# Side-chain swaps in a minibinder against a YjbQ family protein

Target, a YjbQ family protein from Bacteria candidate phyla: MTTTMPITLELQTQSAKEVVDITARVEALIGGASGGSCHLFLRQTTAGLMVVTNETGVPEDIMDILQTLTPPIAFRHDSRAHVAAHFLSALVGPSVHVPVRDGKLALGEFQRIVLMEFEGPRRREVEMRLLADA

Starting minibinder: MIAALVLFKYVNPEEFKKFAENVDDEMKAAYKRMGRANVRAVFKADGYSDEDTEKLMDAMSRVVDELFS

Here is the predicted structure of the unmutated complex.
Amino acid sequence: MTTTMPITLELQTQSAKEVVDITARVEALIGGASGGSCHLFLRQTTAGLMVVTNETGVPEDIMDILQTLTPPIAFRHDSRAHVAAHFLSALVGPSVHVPVRDGKLALGEFQRIVLMEFEGPRRREVEMRLLADA
Amino acid sequence: MIAALVLFKYVNPEEFKKFAENVDDEMKAAYKRMGRANVRAVFKADGYSDEDTEKLMDAMSRVVDELFS
């Protein structure tokens, strides 16, 4: 088993709320590892990482559902929108872990790794670590 | 992760209902503790006061309560 040096994936989101499929970028960085696990960690606390189905319209439906869960809370120094983005980041979480098989992510046919943007447009950094089998 | 359970309920409400029938008070409390801890970590790291953070932790508890209502 070997651990690769961490890699930072940089993304520029384009909208206030956005779902960005990063699966292909992550898979390109696996580098032919035959097995193991891929660990991703998002360094910012106003977005989240998830594995979701990519059926047409579903990622957008997921964003809409999550937005209904935000509390109507604002503070003197922070807008309701900023508080909501942090709340959703806590609800979704900053990390995913995906098995690696045969040089690829062991995802189901319609599963994708997405970055959920809650306060864009913004530069986002996702740290990737590969724990490869021998 | 609480978001995954919310999505489960949305995508397949009948299967979620079967799952939820087996969620007892101890499991619900565990989900609340997990969600509350995540809120605490995010907002405390951003410098929010204990009082303000607690309000947001309570909001997360309500998300869990509504999920299993």

All structures and changes in binding described here were computed, and none was checked by experiment.

## The hydrophobic surface around target F87 and its polar edge

The first design combined V39->F, Y48->M and A59->V. In the starting binder, V39 grazed target F87 and A90, Y48 lay against target F75 and hydrogen-bonded to D78, and A59 touched target P71 and F87. The swaps were predicted to weaken binding greatly, and the starting sequence remained the parent. The complex could not be modelled reliably, so no contacts explain the result. Crowding near target F87 and removal of the tyrosine hydroxyl were both possible causes.

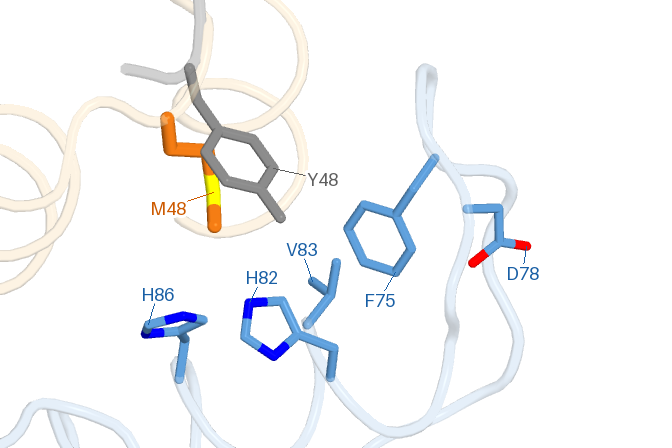
Y48->M beside target F75, D78, V83 and H86, with the old side chain in gray, the new one in orange and target residues in blue. Here and below, any dashes link polar atoms that lie close in one sampled model; the discussion ignores those that don't recur across predictions.

Next came A3->V in helix 1, with M60->F and V63->M in helix 4. A3 had touched target L91 and V92, M60 target F87 and L91, and V63 target F87. The combination was predicted to be neutral and was not kept. V3 added target L66, F60 retained both partners, and M63 moved to target L69 and L91. Binder I2, N38 and V42 lost contacts, which may have offset these gains.

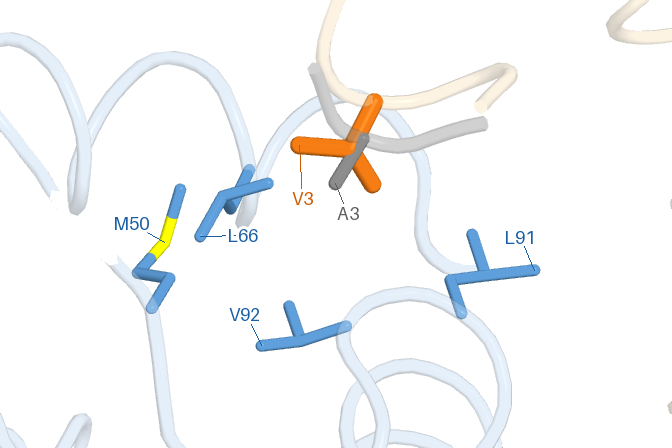
A3->V among target M50, L66, L91 and V92.

D46->E lengthened an acidic side chain in helix 3 that had rested on target H86 and hydrogen-bonded to it. This swap was predicted to strengthen binding, and the design became the parent. E46 stayed against target H86 but now bonded to target T45, perhaps because the extra methylene placed the carboxylate more comfortably. Changes in helix 1 may also have helped: Y10 gained packing and a hydrogen bond with target D61, and L7 exchanged target I65 for V52.

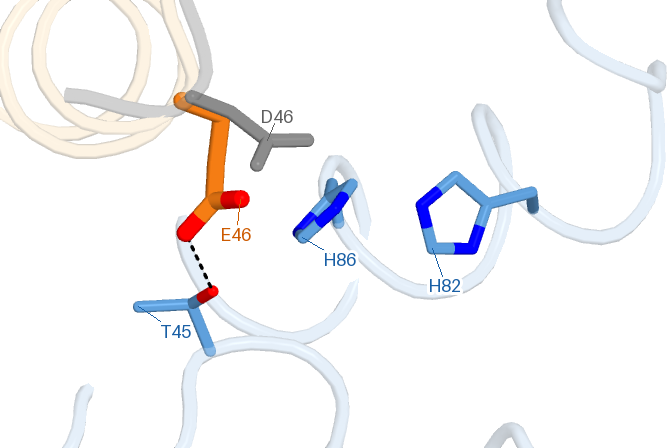
D46->E near target T45, H82 and H86.

In helix 4, L56->P replaced a leucine that had contacted target I73, F75 and V83. Predicted binding was essentially unchanged, and the parent was retained. P56 reached only target I73. Binder V42 gained target T45, while L7, Y10 and N38 gave up some contacts. Proline usually disturbs a helix, and the contacts did not explain why it was tolerated here.

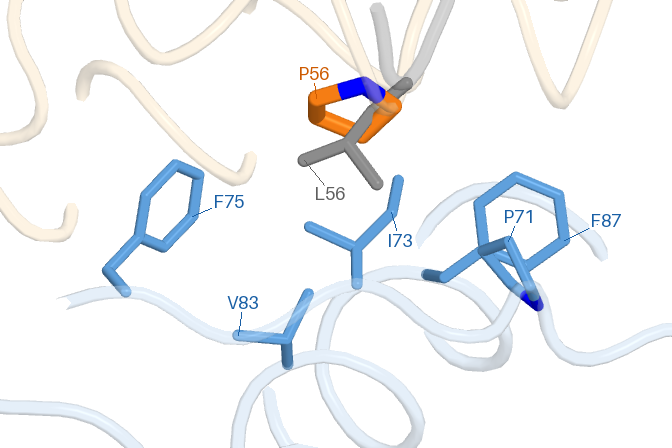
L56->P with target P71, I73, F75, V83 and F87.

Another design joined M1->K, V39->L and D52->L. M1 had only brushed target L91 and V92, V39 had rested on target F87 and A90, and D52 on target F75. The set was predicted to be strongly deleterious and was discarded. K1 had no stable partner, L39 kept the contacts of valine, and L52 left target F75 for a faint contact with I73. Binder E46 also lost its bond to target T45, Y48 left target F75, and V42 left target A90. This suggested a disturbance along helix 3 and the following loop, though no single swap could be blamed.

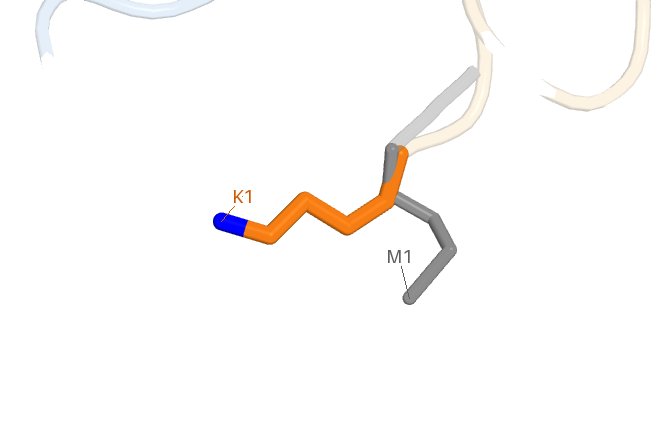
M1->K, with no target residue near enough to be drawn.

## Helix 1, target T53 and D61, and the neighbouring core

Y10->F and F43->M altered two aromatic residues. Y10 had contacted target D61, I62 and I65, hydrogen-bonding to D61, and F43 had sat against target V83, H86 and F87. Together the swaps were predicted to weaken binding, and neither was kept. F10, lacking the hydroxyl, touched only target I65, while M43 reached target F75 instead of its former partners. Either the missing hydrogen bond or the lost ring packing could have been responsible.

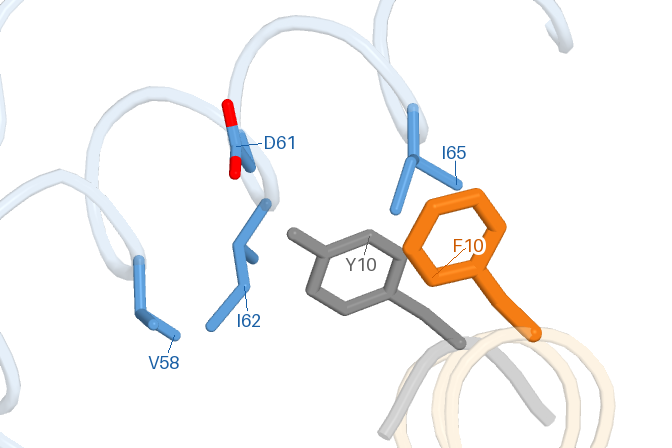
Y10->F alongside target V58, D61, I62 and I65.

L7->H was paired with L56->M. L7 had touched target V52 and I62, and L56 target I73, F75 and V83. The pair was predicted to be beneficial, and both swaps joined E46 in the new parent. H7 preserved the contacts of leucine and hydrogen-bonded to both the backbone and the side chain of target T53, in a strand. The flexible M56 extended its packing to target P71 and F87. The ability of histidine to pack while satisfying polar groups plausibly helped, but the two contributions were not separated.

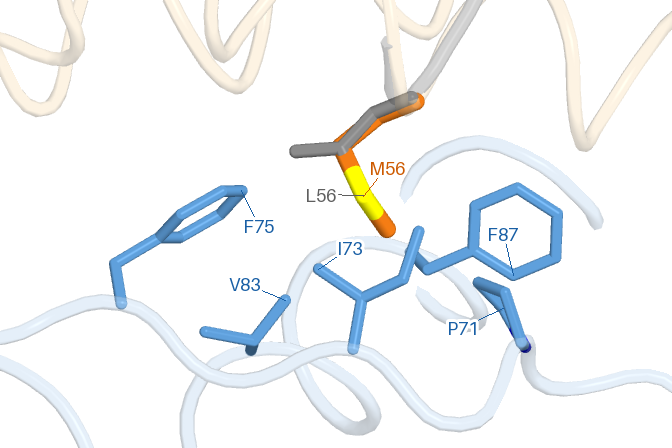
L56->M among target P71, I73, F75, V83 and F87.

The following design carried H7->E and the reversion E46->D. H7 had contacted target V52, T53 and I62, and E46 had bonded to target T45 while lying on H86. Binding was predicted to weaken, so the parent stood. E7 kept the hydrogen bonds to target T53 but no longer packed against it, and D46 bonded to both target T45 and H86. Hydrogen bonding alone therefore seemed insufficient, and ring shape at position 7 or side-chain length at position 46 probably mattered too.

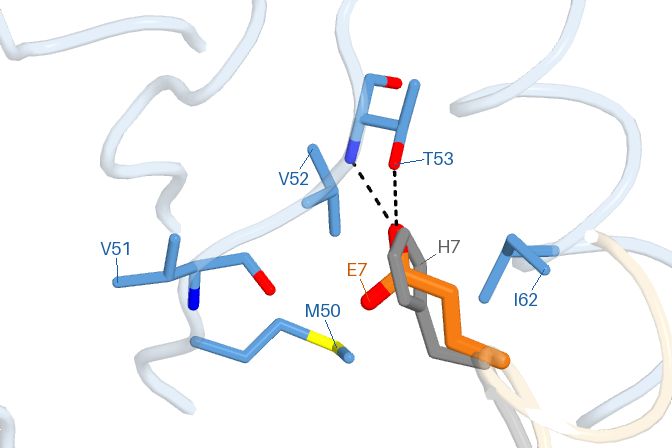
H7->E beside target M50, V51, V52, T53 and I62.

H7->E was also combined with A30->K, pairing the swap at the partner of target T53 with one at a residue that had no lasting target contact. This design was predicted to be deleterious and was dropped. E7 again bonded to target T53 without packing on it, and K30 stayed out of the interface. The shared glutamate was the likelier cause, possibly because a carboxylate is costly to bury near target V52 and I62.

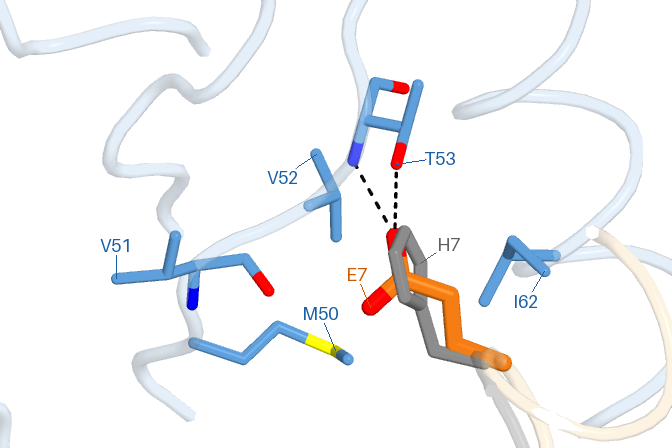
H7->E facing target M50 to T53 and I62.

## Helix 3 and the target surface from V83 to P94

N38->R, A41->E and E66->Q were made together. N38 had touched target A90, whereas A41 and E66 had no persistent partners on the target. The design was predicted to strengthen binding, and all three swaps were carried forward. R38 kept target A90 and reached P94, E41 made no stable contact, and Q66 grazed target L69. The longer reach of arginine was the most visible explanation, although effects on charge or helix stability could not be excluded.

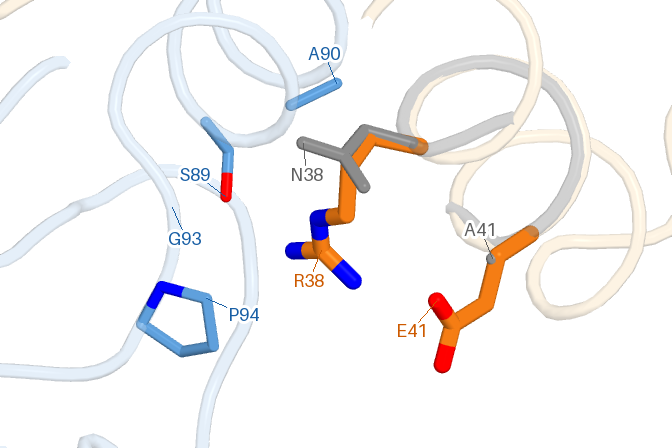
N38->R and A41->E with target S89, A90, G93 and P94.

On this parent, F43->V alone shortened the side chain that had lain against target V83, H86 and F87. The swap was predicted to be deleterious and was rejected. V43 made no lasting target contact. Binder V39 also lost target F87, M56 lost target P71, and E46 lost its bond to target T45, although M60 gained target A90. The phenyl ring thus appeared both to fill this site and to keep its neighbours in position.

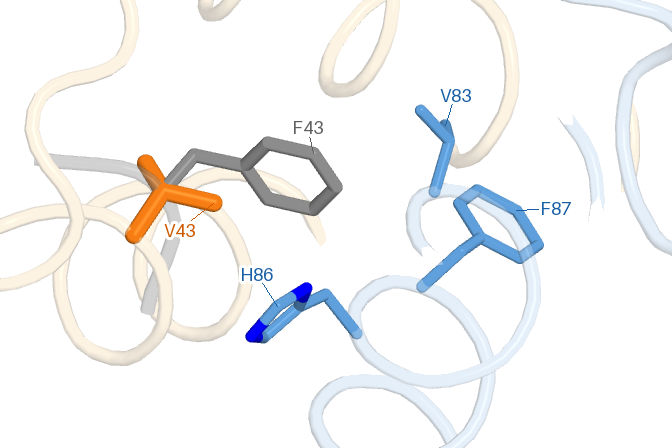
F43->V opposite target V83, H86 and F87.

F43->W enlarged the same ring, while E46->I replaced the hydrogen-bonding partner of target T45. Weaker binding was predicted, and the parent was unchanged. W43 touched target H86 and F87 but not V83, and I46 stayed on target H86 without a hydrogen bond. Binder V39 lost both target F87 and A90. The indole may have been too bulky, but the missing carboxylate was an equally plausible cause.

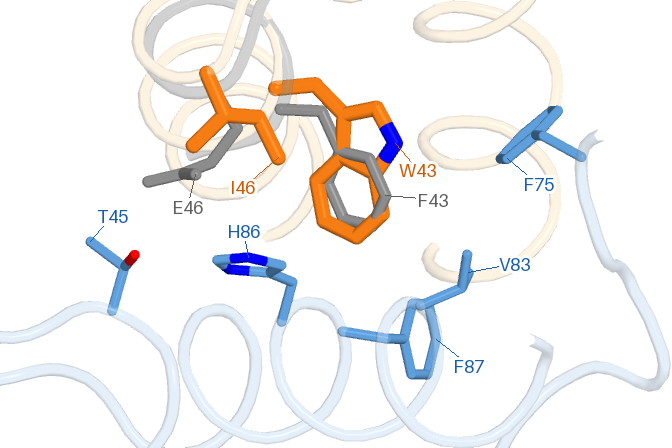
F43->W and E46->I with target T45, F75, V83, H86 and F87.

## Contacts with target L69 to F75 and V83 to V92

One design spanned three helices with A3->M, E46->Y and V63->N. A3 had nestled against target M50, L91 and V92, with a backbone hydrogen bond to L91. E46 had engaged target T45 and H86, and V63 target L69 and F87. These swaps were predicted to weaken binding sharply and were set aside. M3 added target L66 but lost the backbone bond, Y46 still bonded to target T45, and N63 bonded to the backbone of target L69 while leaving F87. Binder I2 lost target L91, and H7 lost its packing and side-chain bond with target T53, suggesting that the larger M3 had displaced helix 1.

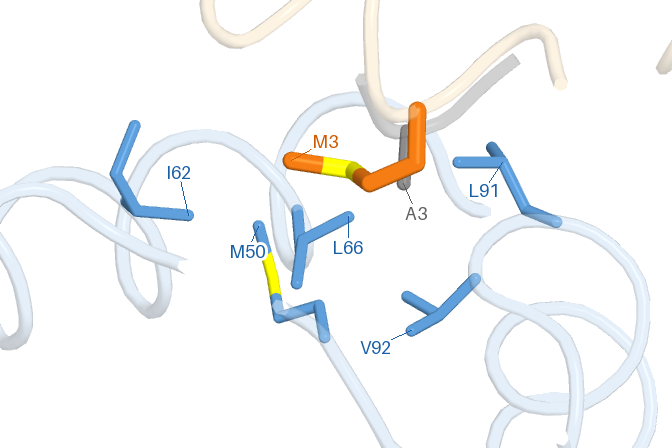
A3->M among target M50, I62, L66, L91 and V92.

V39->A trimmed a residue that had rested on target F87 and A90, and D52->N removed a charge beside target F75. The predicted effect was neutral, and neither swap was adopted. A39 only skimmed target A90, while N52 kept target F75. Binder M60 and V63 gained target A90 and L91, respectively, perhaps compensating for this and for the loss of the A3 backbone bond and of the M56 contact with target F87.

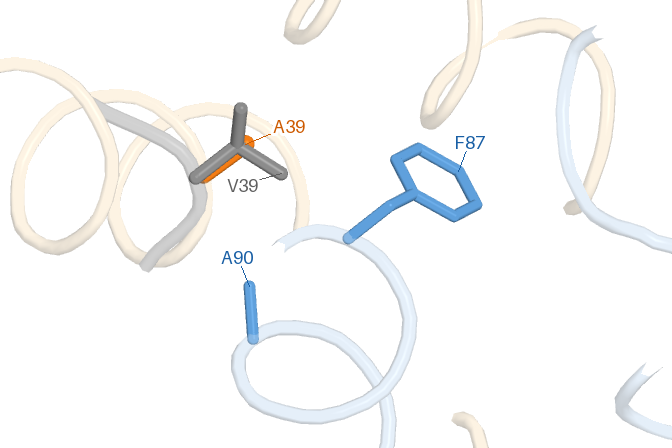
V39->A next to target F87 and A90.

M56->I and Q66->I placed two isoleucines in helix 4. M56 had spread across target P71, I73, F75, V83 and F87, whereas Q66 had scarcely reached target L69. Binding was predicted neither to strengthen nor to weaken, and the parent stayed. I56 held target I73, F75 and F87, and I66 remained marginal. Binder V6 gained target I65 as V39 lost its contacts. The full reach of methionine appeared dispensable.

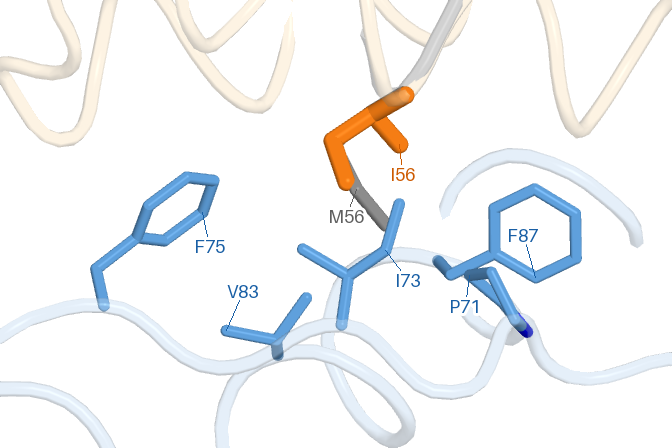
M56->I with target P71, I73, F75, V83 and F87.

F43->V was then combined with E46->Q, changing the ring against target V83, H86 and F87 and the acid bonded to target T45. The pair was predicted to be deleterious and was not retained. V43 just reached target H86, and Q46 lay on that histidine without bonding to target T45. Binder V39 and M56 lost contacts, while Y48 and M60 gained some. The resemblance to F43->V alone suggested that removing the ring accounted for much of the effect.

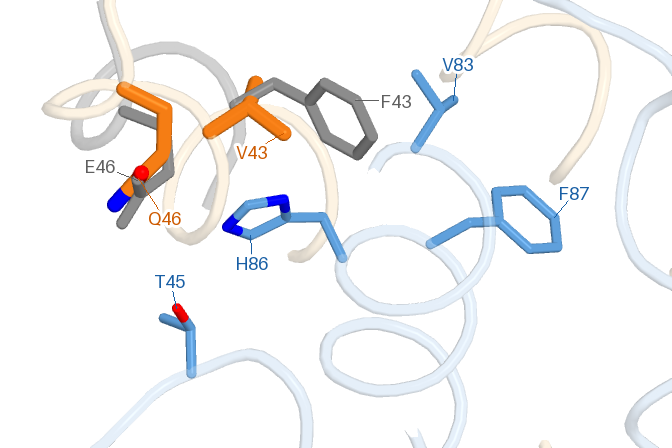
E46->Q and F43->V near target T45, V83, H86 and F87.

A further design introduced M1->L, A3->V and F43->Q. M1 had touched target V92, A3 target M50, L91 and V92, and F43 target V83, H86 and F87. A large loss of binding was predicted, and the design was discarded. Neither L1 nor Q43 held a stable contact. V3 kept the packing of alanine but not its backbone bond to target L91, while H7 gained target M50. Loosening the binder's N-terminus while vacating the aromatic site may have compounded the cost.

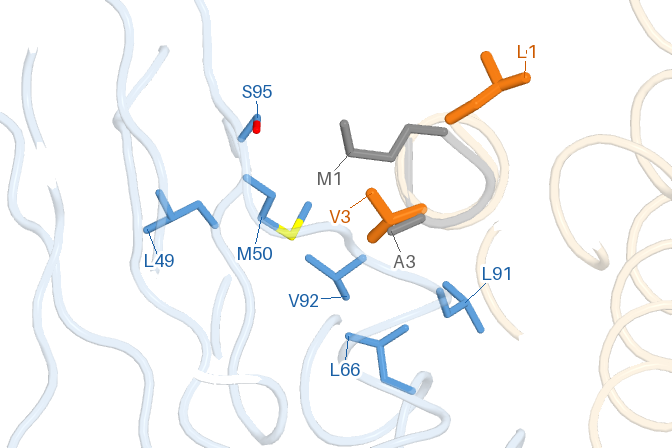
A3->V and M1->L with target M50, L66, L91 and V92.

The single swap D52->F put an aromatic ring where aspartate had touched target F75. It was predicted to be neutral and was not carried forward. F52 contacted target F75 and V83, and binder Y48 also gained V83, but A3 lost its backbone bond and V39 lost target F87. The added hydrophobic packing may have been cancelled by a poorer fit elsewhere.

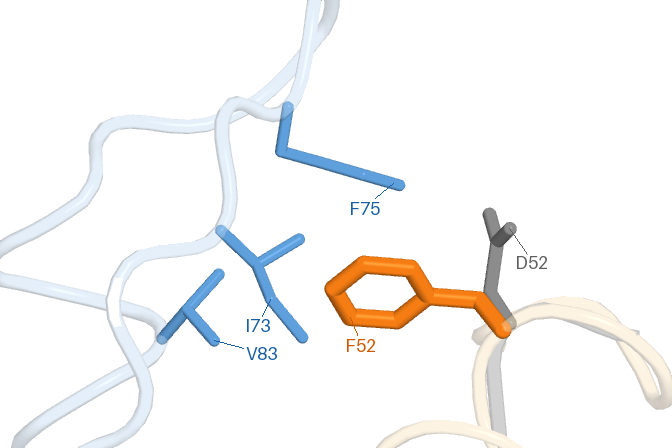
D52->F beside target I73, F75 and V83.

M1->I, A59->L and Q66->F were tested as a set. M1 had rested on target V92, A59 on target P71 and F87, and Q66 lightly on target L69. The design was predicted to be strongly deleterious, leaving the parent in place. I1 lost its contact, while L59 and F66 found no new partners. Binder Y48 gained target V83, and the A3 backbone bond disappeared. Neutral designs had also lost that bond, so the contacts did not explain the size of the effect, although crowding at position 59 was a possibility.

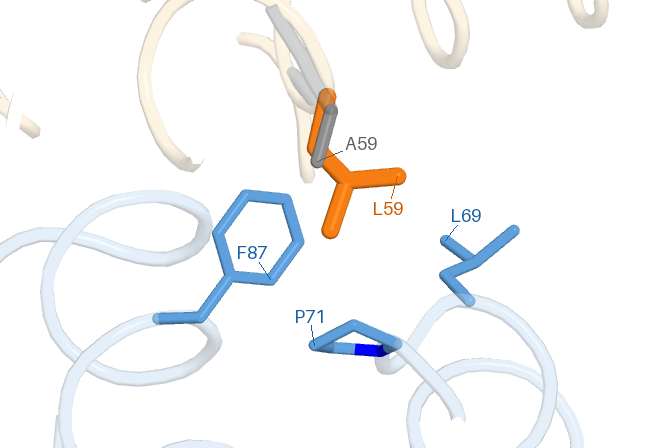
A59->L near target L69, P71 and F87.

## The interface as a whole

The best design carried L7->H, N38->R, A41->E, D46->E, L56->M and E66->Q. It was predicted to bind far more strongly than the starting binder, and its interface was modelled with confidence.

Best design: MIAALVHFKYVNPEEFKKFAENVDDEMKAAYKRMGRARVREVFKAEGYSDEDTEKMMDAMSRVVDQLFS

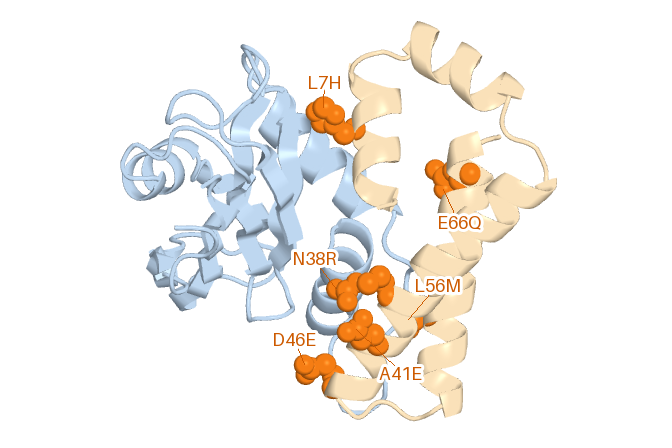
The whole complex, with the target in pale blue, the binder in pale orange and side chains that differ from the start as orange spheres.

The predictions favored a hydrophobic centre around target F87, bordered by hydrogen bonds. Phenylalanine at binder position 43 was the best-supported requirement, since every design that replaced it fared worse. Nonpolar residues at positions 39, 56, 60 and 63 surrounded target F87 and tolerated some variation. At the edges, the favored residues were glutamate at 46 for target T45 and H86, histidine at 7 for target T53, tyrosines at 10 and 48 for target D61 and D78, and arginine at 38 for target P94. Among these edge preferences, only E46 was isolated by a single swap.

The predictions argued against removing the ring at position 43, placing glutamate at 7 or giving up the carboxylate at 46. Every design that enlarged binder V39 or A59, replaced M1 or put methionine at position 3 was predicted to bind much more weakly, although each carried other swaps as well. Extra hydrophobic bulk at positions 52 and 66 brought no predicted gain. Overall, the models favored keeping closely packed positions small and using edge residues that both pack against the target and hydrogen-bond to it.